# Refining a minibinder against shikimate kinase

The target is shikimate kinase from Betaproteobacteria, an enzyme in the pathway that makes aromatic amino acids. The site is a largely hydrophobic stretch of its β-sheet and the flanking helices.

Target sequence: MGAGKTTIGQLLAKRLNHTFLDSDQVIEERTGVSISTIFEIEGESAFRAREVQIIDELSLGQQIVLSTGGGAIGNELTRQRLHARGFVVYLHTSPETAYERIRRKGERPLLRGDDPLGTLRSLYAVRHPLYEQTAHVRVESYRDRPQSVVSEICRLLD

Starting binder, 64 residues: MEELVRYRSEDGEFEVEVDENGRVTVYPKDTTDPVEIFRVALRIARELFGGKLSPDMPFIIISF

The two are predicted to dock like this:
């Protein structure tokens, strides 16, 4: 979801002399079809099973930077594996910021329907706690920095 | 409920929050090199999680 994860992951891998891997890209490479085609033909549960298996395989690697699809943390065993096997960073973006990025790119079947922002907010409410429990560190977007944190920083600097 | 800690790196100071549950949040500046954010995050996490974080481990990036 949002553009920064792939860009940041690729830059990090280059700087670390590590291999960048994207679990969705690996699924597409191995099946020869897009994620959307897998959903359409085999259904979501088939995709999620592939996702669990691929992430199990990739998360055992060394000298890699691994990016996962946004829904990967829906599986409890995947959450446990990621947390135990790697250093997990949650790049936090609010659903409002994610919506604006998706709109600007003109992408996403996910924005179809009567209330795309409401749909993103509902998905966020389910996923956000799962990202938080999986991650070792959360990194905020400067756009989403809460005002209370800004005020606390100023107080501590004095 | 939360503790805000100023952290220094080679590229300047970072603002870091540690909440009551031990959650670490990094607040990058608009001008911060994205790779430096992860170096700082890793350094802080190794101080907090110690031997659980091996240098061989994959870096895993998750996002909404």
């Amino acid at each position: 979801m949002g553009a920064g994860k792939t860009t940041i992951g690729q830059l990090l891998a280059k700087r670390l002399n590590h291999t960048f891997l994207d679990s969705d890209q690996v699924i597409e490479e191995r099946t020869g079809v897009s994620i959307s085609t897998i959903f359409e033909i085999e259904g979501e549960s088939a995709f999620r099973a592939r996702e669990v298996q691929i992430i199990d395989e990739l998360s055992l690697g060394q000298q890699i930077v691994l990016s996962t699809g946004g829904g990967a943390i829906g599986n409890e065993l995947t959450r446990q594996r990621l947390h135990a096997r790697g250093f997990v960073v949650y790049l936090h973006t609010s659903p409002e910021t994610a919506y604006e990025r998706i709109r600007r790119k003109g992408e996403r079947p996910l924005l179809r329907g009567d209330d795309p922002l409401g749909t993103l907010r509902s998905l966020y409410a389910v996923r956000h706690p799962l990202y938080e429990q999986t991650a070792h560190v959360r990194v905020e977007s400067y756009r989403d920095r809460p005002q209370s944190v800004v005020s606390e920083i100023c107080r501590l600097l004095d | 409920m939360e503790e805000l800690v100023r952290y220094r790196s080679e590229d300047g100071e970072f603002e870091v929050e540690v909440d009551e549950n031990g959650r670490v949040t990094v607040y990058p500046k608009d001008t911060t090199d994205p790779v430096e954010i992860f170096r700082v995050a890793l350094r802080i996490a190794r101080e907090l999680f110690g031997g659980k974080l091996s240098p061989d481990m994959p870096f895993i990036i998750i996002s909404f």

The binder's last strand began between two target strands, with backbone hydrogen bonds to Ile64–Thr68 on one side and Phe87–Leu91 on the other. Another binder strand paired with the target's Arg138 and Glu140, while the binder's helix lay against the target's Leu12 and Phe87.

All structures and outcomes here were computed, and none was measured in an assay. Each variant was built on the best design so far, called the current lead, and compared with it.

## Variant 1: K29R + F38L + I60P

Relative to the starting design, K29R + F38L + I60P was predicted to disfavor complex formation. No reliable pose emerged. Binder Ile60 had hydrogen-bonded through its backbone to the target's Phe87 and Val89, and proline, lacking an amide hydrogen, probably disrupted that pairing. Shrinking binder Phe38, which had rested on the target's Ile8 and Leu12, may also have hurt.

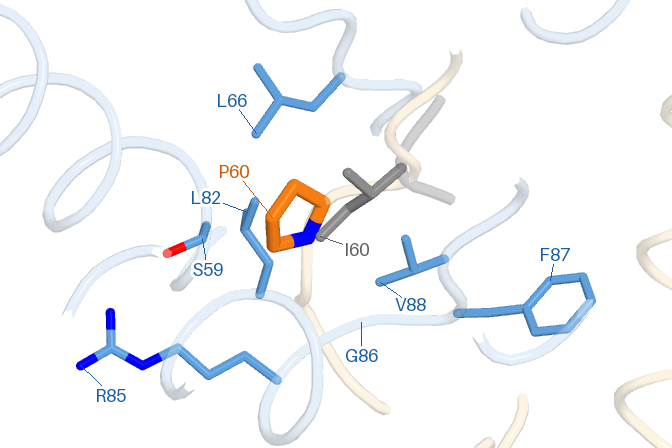
I60P, overlaid on the earlier pose near Leu66, Phe87 and Val88, with the old side chain gray, the new one orange and target residues blue. Only one of the repeated predictions is pictured each time, with dashes for its possible hydrogen bonds; the text follows the consensus of the predictions, so the two can differ.

## Variant 2: E15V + K29R + P58A

With E15V + K29R + P58A, the binder was expected to grip about as tightly as the current lead. Binder Ala58 kept proline's backbone bond to the target's Phe87 but gave up packing on Arg85 and Gly86. Binder Val15 picked up the target's Ile153, and Arg29 only grazed its Tyr142. Small gains and losses may have canceled, and the lead stayed.

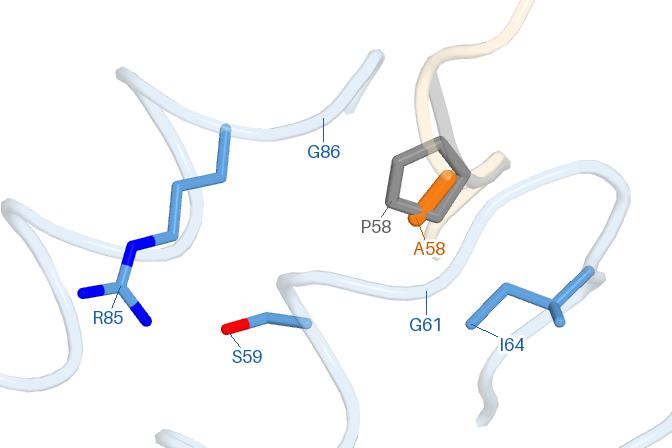
P58A beside the target's Ile64, Arg85 and Gly86.

## Variant 3: F38L + I62K

Adding F38L + I62K made predicted binding much weaker, and the complex could not be modeled with confidence. Binder Ile62 had sat among the target's Val88, Tyr90, Tyr131 and Thr134. Burying lysine's charge in such a nonpolar pocket is a plausible cause, although F38L was not tested alone.

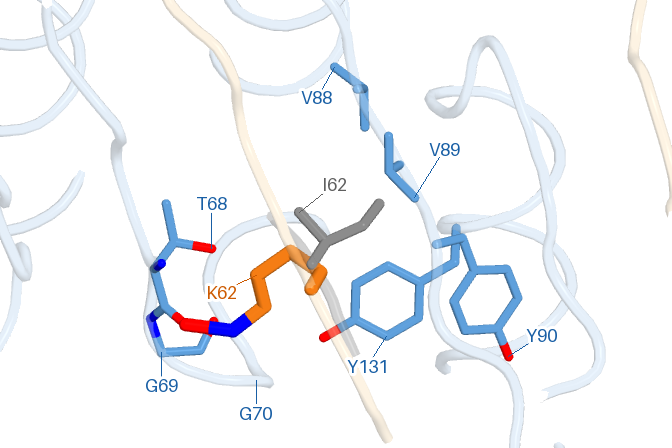
I62K near the target's Val88, Tyr90 and Tyr131.

## Variant 4: T25D + I62Y

Compared with the current lead, T25D + I62Y seemed to strongly disfavor the modeled complex, again leaving no trustworthy pose. Tyrosine would bring bulk and a hydroxyl into Ile62's pocket. Binder Thr25 had hydrogen-bonded to the target's Arg138 and packed on Glu140, which aspartate could repel. Either mutation might have been responsible.

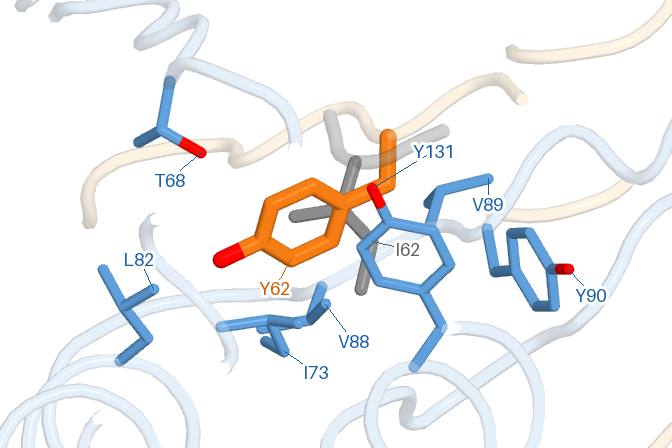
I62Y among the target's Ile73, Leu82, Val88 and Tyr131.

## Variant 5: Y27N + P58E

Once Y27N + P58E was made, the predicted grip became far looser. The new placement was too uncertain to read contacts from. Binder Tyr27 had covered the target's Glu140 and Arg145, a surface that small asparagine would struggle to span. Since alanine had been tolerated at binder position 58, any harm there likely came from glutamate's charge or length.

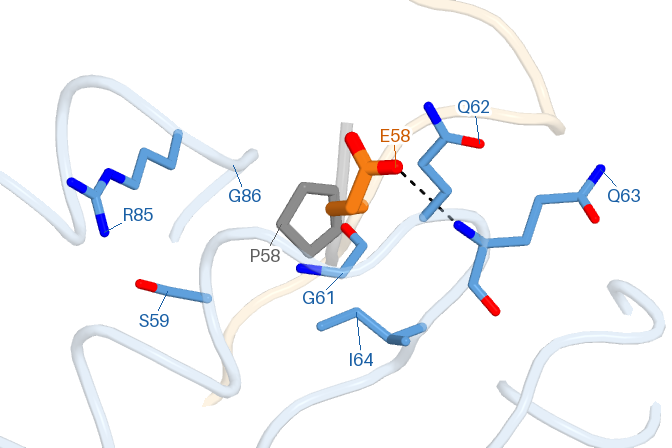
P58E near the target's Gln62, Ile64 and Arg85.

## Variant 6: R23K + F49L + I62L

Introducing R23K + F49L + I62L left expected binding about the same, so the lead stood. Binder Leu62 preserved the backbone pairing and traded the target's Tyr90 for Ile73, suggesting that the pocket accepted a similar aliphatic group. Binder Lys23 replaced arginine's hydrogen bonds to the target backbone with a salt bridge to Glu132, but sat near the like-charged Arg138. Binder Leu49 mostly withdrew from the target's His136.

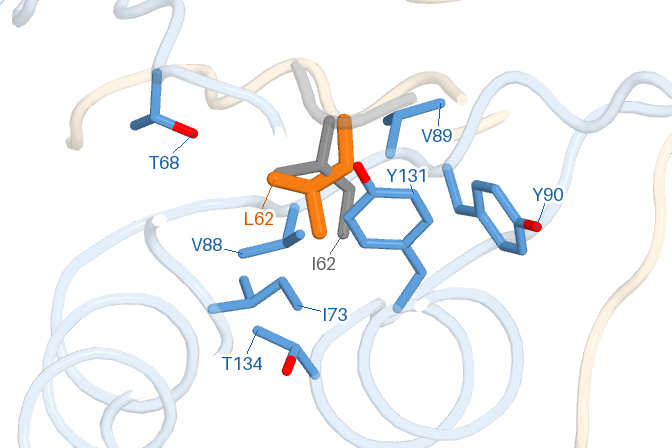
I62L beside the target's Ile73, Val88 and Tyr131.

## Variant 7: A41W + I60Y + F64T

Against the current lead, A41W + I60Y + F64T was computed to disfavor complex formation, and no dependable pose was found. Tryptophan may have crowded the target's Phe87 and Val137, and tyrosine the space Ile60 had filled by the target's Leu82 and Val88. Threonine also removed the binder's Phe64 ring from the target's Leu120, Leu123 and Tyr124. These effects could not be separated.

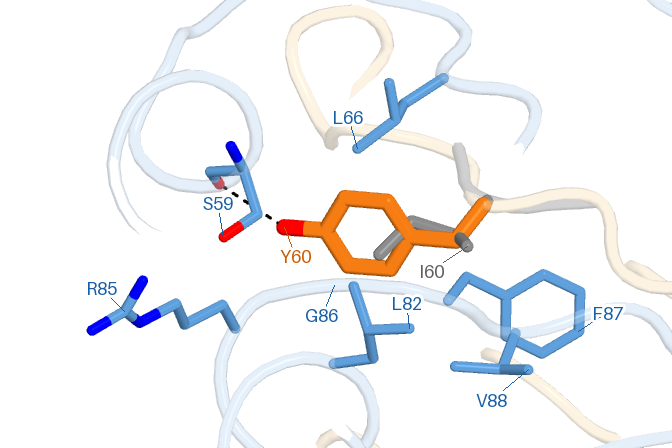
I60Y near the target's Leu66, Leu82 and Val88.

## Variant 8: L4F + E17Y + V24I

With L4F + E17Y + V24I, the binder was predicted to grip more tightly, and this variant became the current lead. Binder Tyr17 packed on the target's Val149, which glutamate had only brushed. Binder Ile24 kept valine's contacts with the target's Val137 and Arg138, while Phe4 lost leucine's contact with its Leu156. Better hydrophobic coverage may have helped, but no single mutation could be credited.

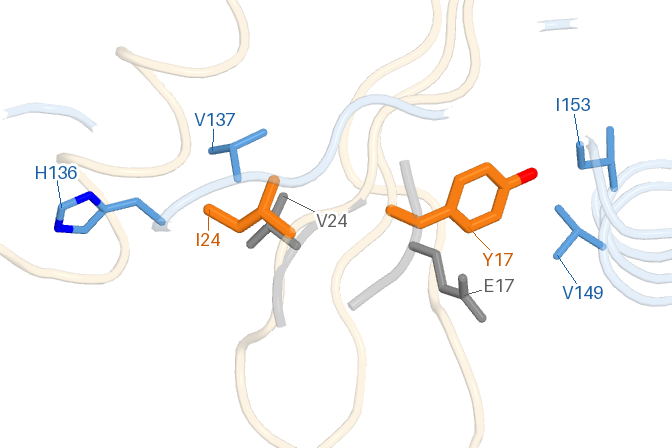
V24I and E17Y with the target's Val137, Val149 and Ile153.

## Variant 9: V26I + K29L + D56N

Adding V26I + K29L + D56N to the new lead weakened predicted binding. Binder Ile26 kept its backbone bonds but shifted its packing from the target's Val139 to Val137. Binder Leu29 hardly reached the target's Tyr142, where lysine had rested. Binder Asn56 gained a backbone bond to the target's Gln63, apparently too little to compensate.

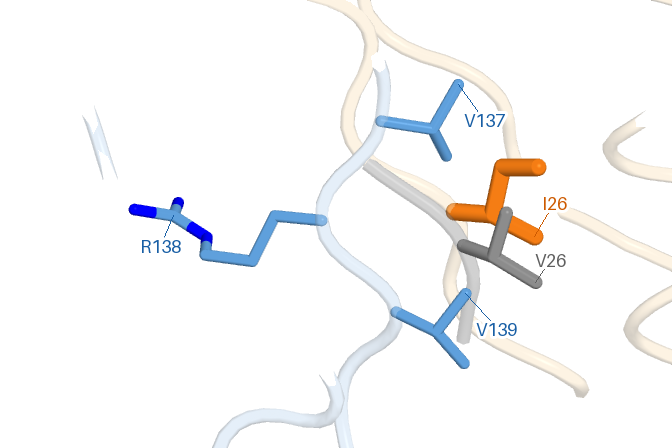
V26I beside the target's Val137, Arg138 and Val139.

## Variant 10: V26I + K29L

Relative to the current lead, V26I + K29L also seemed to disfavor the computed complex, so the previous loss did not require D56N. Binder Ile26 again left the target's Val139 for Val137, and Leu29 moved to the target's Arg145. Valine and lysine probably fitted this edge better, though which mattered remained unresolved.

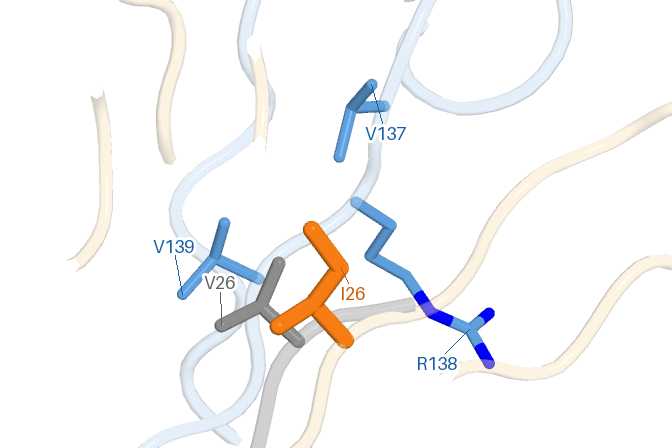
V26I along the target's Val137–Val139 strand.

## Variant 11: I24V + I62F

Once I24V + I62F was made, the modeled grip loosened. Restoring binder Val24 left its contact partners unchanged. Binder Phe62 reached further, to the target's Thr68, Ile73 and Leu82, but neighboring Ile61 lost its backbone bond to Thr68 and Phe64 left the target's Tyr131. The ring may have displaced the strand despite touching more of the pocket, though the reversion could also have contributed.

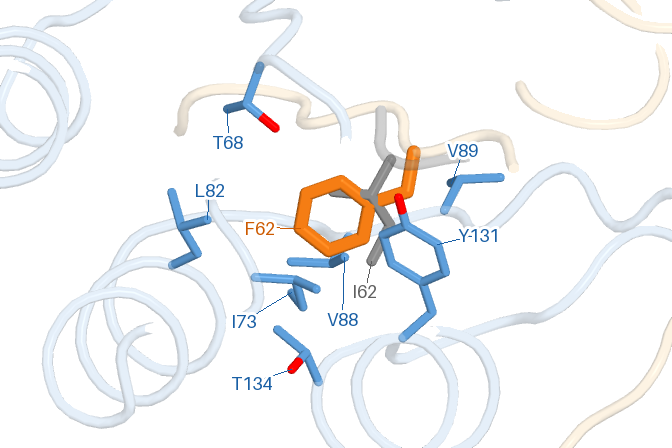
I62F among the target's Thr68, Ile73, Leu82 and Tyr131.

## Variant 12: R8H + F64I

Introducing R8H + F64I made expected binding much weaker. Neither residue at binder position 8 touched the target consistently, which pointed toward F64I. Binder Phe64 had nestled against the target's Ala98, Leu120 and Leu123, whereas isoleucine abandoned them and turned toward Tyr90, Arg127 and His128. The smaller, branched side chain probably could not fill the original pocket.

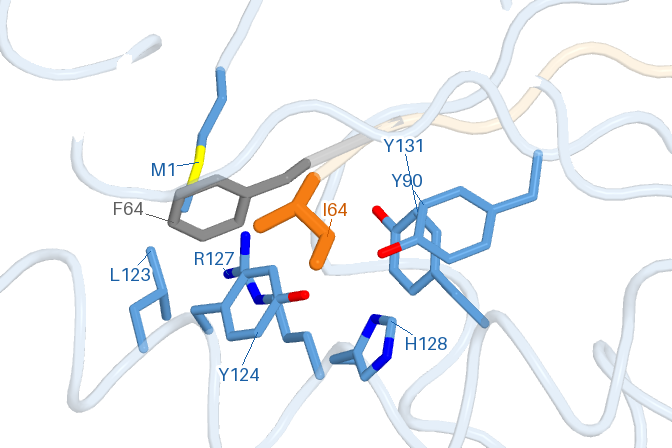
F64I near the target's Tyr90, Leu123, Tyr124 and His128.

## Variant 13: L53F + I61L

Compared with the current lead, L53F + I61L was predicted to strongly favor complex formation, and it became the new lead. Binder Leu61 kept its backbone bonds and its packing on the target's Lys5 and Val65, while exchanging Leu91 for Ile8. Binder Phe53 met the target's Phe87 and His136 as leucine had, now with an aromatic face. Either could have improved the fit, but these modest contact changes did not explain so large a gain.

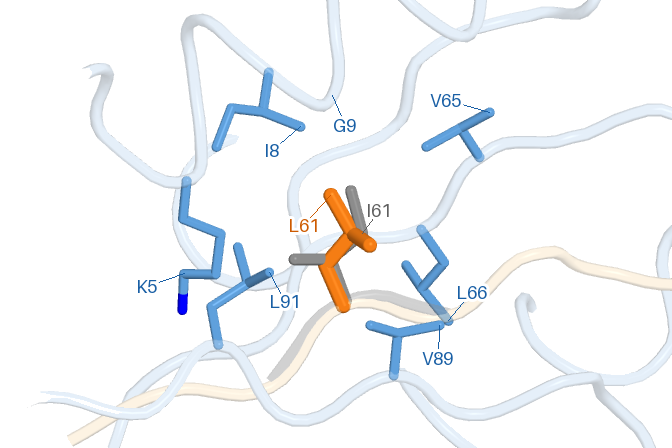
I61L beside the target's Lys5, Ile8, Val65 and Leu91.

## Variant 14: R8I + V35A

With R8I + V35A, the binder was expected to grip more loosely than the current lead. Binder Ile8 made no lasting target contact, and arginine had only skimmed the target's Leu156 and Leu157. Binder Ala35 still touched the target's Arg15 but no longer reached Leu12, so lost hydrophobic packing was the likelier cause.

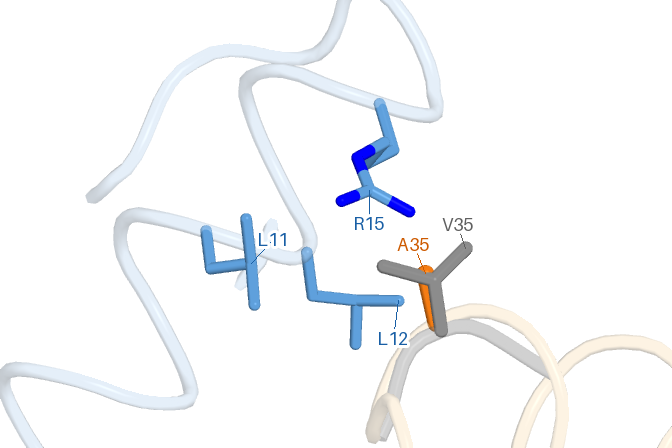
V35A facing the target's Leu11, Leu12 and Arg15.

## Variant 15: V35A + I62Q

Adding V35A + I62Q weakened predicted binding. Binder Ala35 again fell short of the target's Leu12. Binder Gln62 held the backbone pairing but lost the target's Tyr90 and Thr134, and Phe64 slipped off the target's Tyr131. A polar amide probably suited this pocket poorly, although V35A could have accounted for the decline.

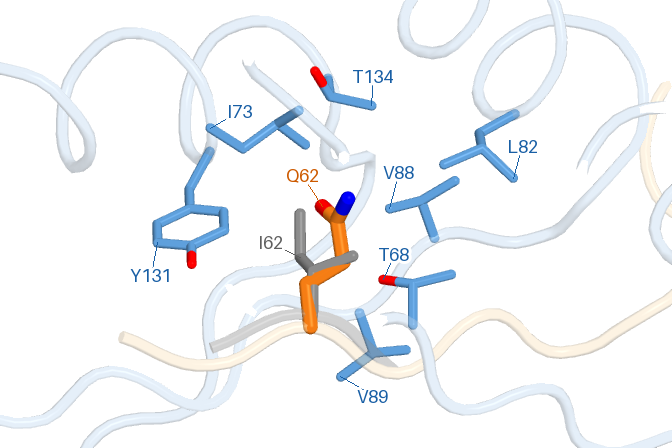
I62Q near the target's Val88, Tyr131 and Thr134.

## Variant 16: D30R + M57Q + I62Q

Relative to the current lead, D30R + M57Q + I62Q seemed to disfavor the modeled complex. Binder Gln62 shed the same contacts as before. Binder Arg30 lost aspartate's backbone bond to the target's Gly2, and Gln57 swapped methionine's packing on the target's Gly86 and Phe87 for a hydrogen bond to its Arg85 backbone. Each could have contributed.

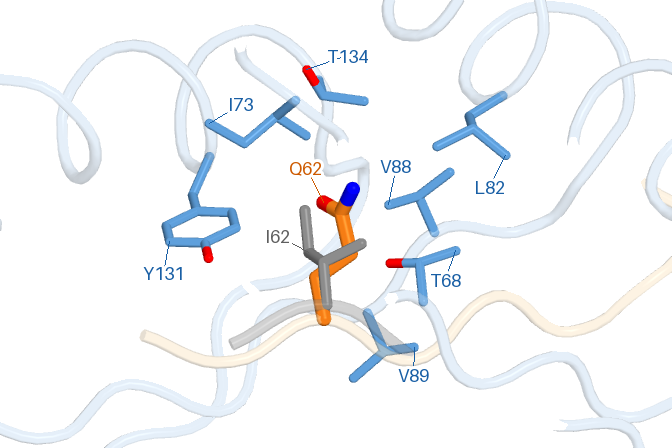
I62Q among the target's Ile73, Val88, Tyr131 and Thr134.

## The final design

Variant 13 was the best overall, carrying L4F + E17Y + V24I + L53F + I61L. It was predicted to bind far better than the starting design, with a confidently modeled interface.

Final sequence: MEEFVRYRSEDGEFEVYVDENGRITVYPKDTTDPVEIFRVALRIARELFGGKFSPDMPFILISF

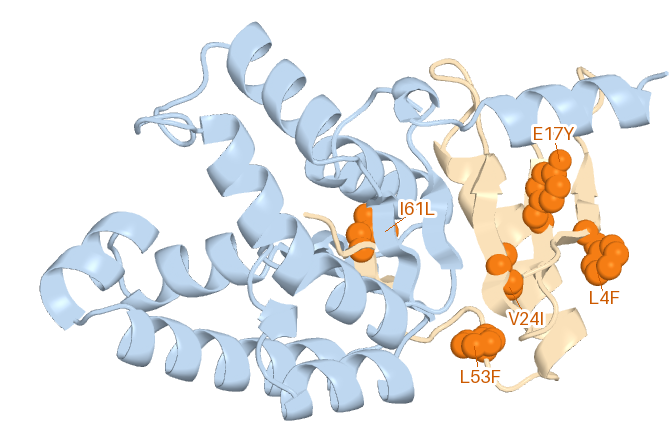
The final complex, with the target pale blue, the binder pale orange and side chains that differ from the start shown as orange spheres.

## What this target wants

The predictions favored a continuous, hydrophobic strand at binder positions 59–62, bonded to target strands on both sides. The best design had Phe59, Ile60, Leu61 and Ile62, followed by Phe64 in the pocket by the target's Leu120 and Leu123. Position 62 appeared to need a medium aliphatic residue, isoleucine or leucine, and position 64 an aromatic ring.

Around that core, the models favored keeping binder Ile24, Thr25, Val26 and Tyr27 along the target's Val137–Glu140 edge, with Lys29 by its Tyr142. Hydrophobic binder residues covered the rest: Val35 and Phe38 on the target's Leu12, and Phe53 on its Phe87.

The predictions argued against proline or tyrosine at binder position 60, charged, polar or aromatic residues at 62, and smaller side chains at 35 or 64. Because mutations always came in groups, these preferences are inferences, but together they favored snug nonpolar side chains that left the backbone pairing intact.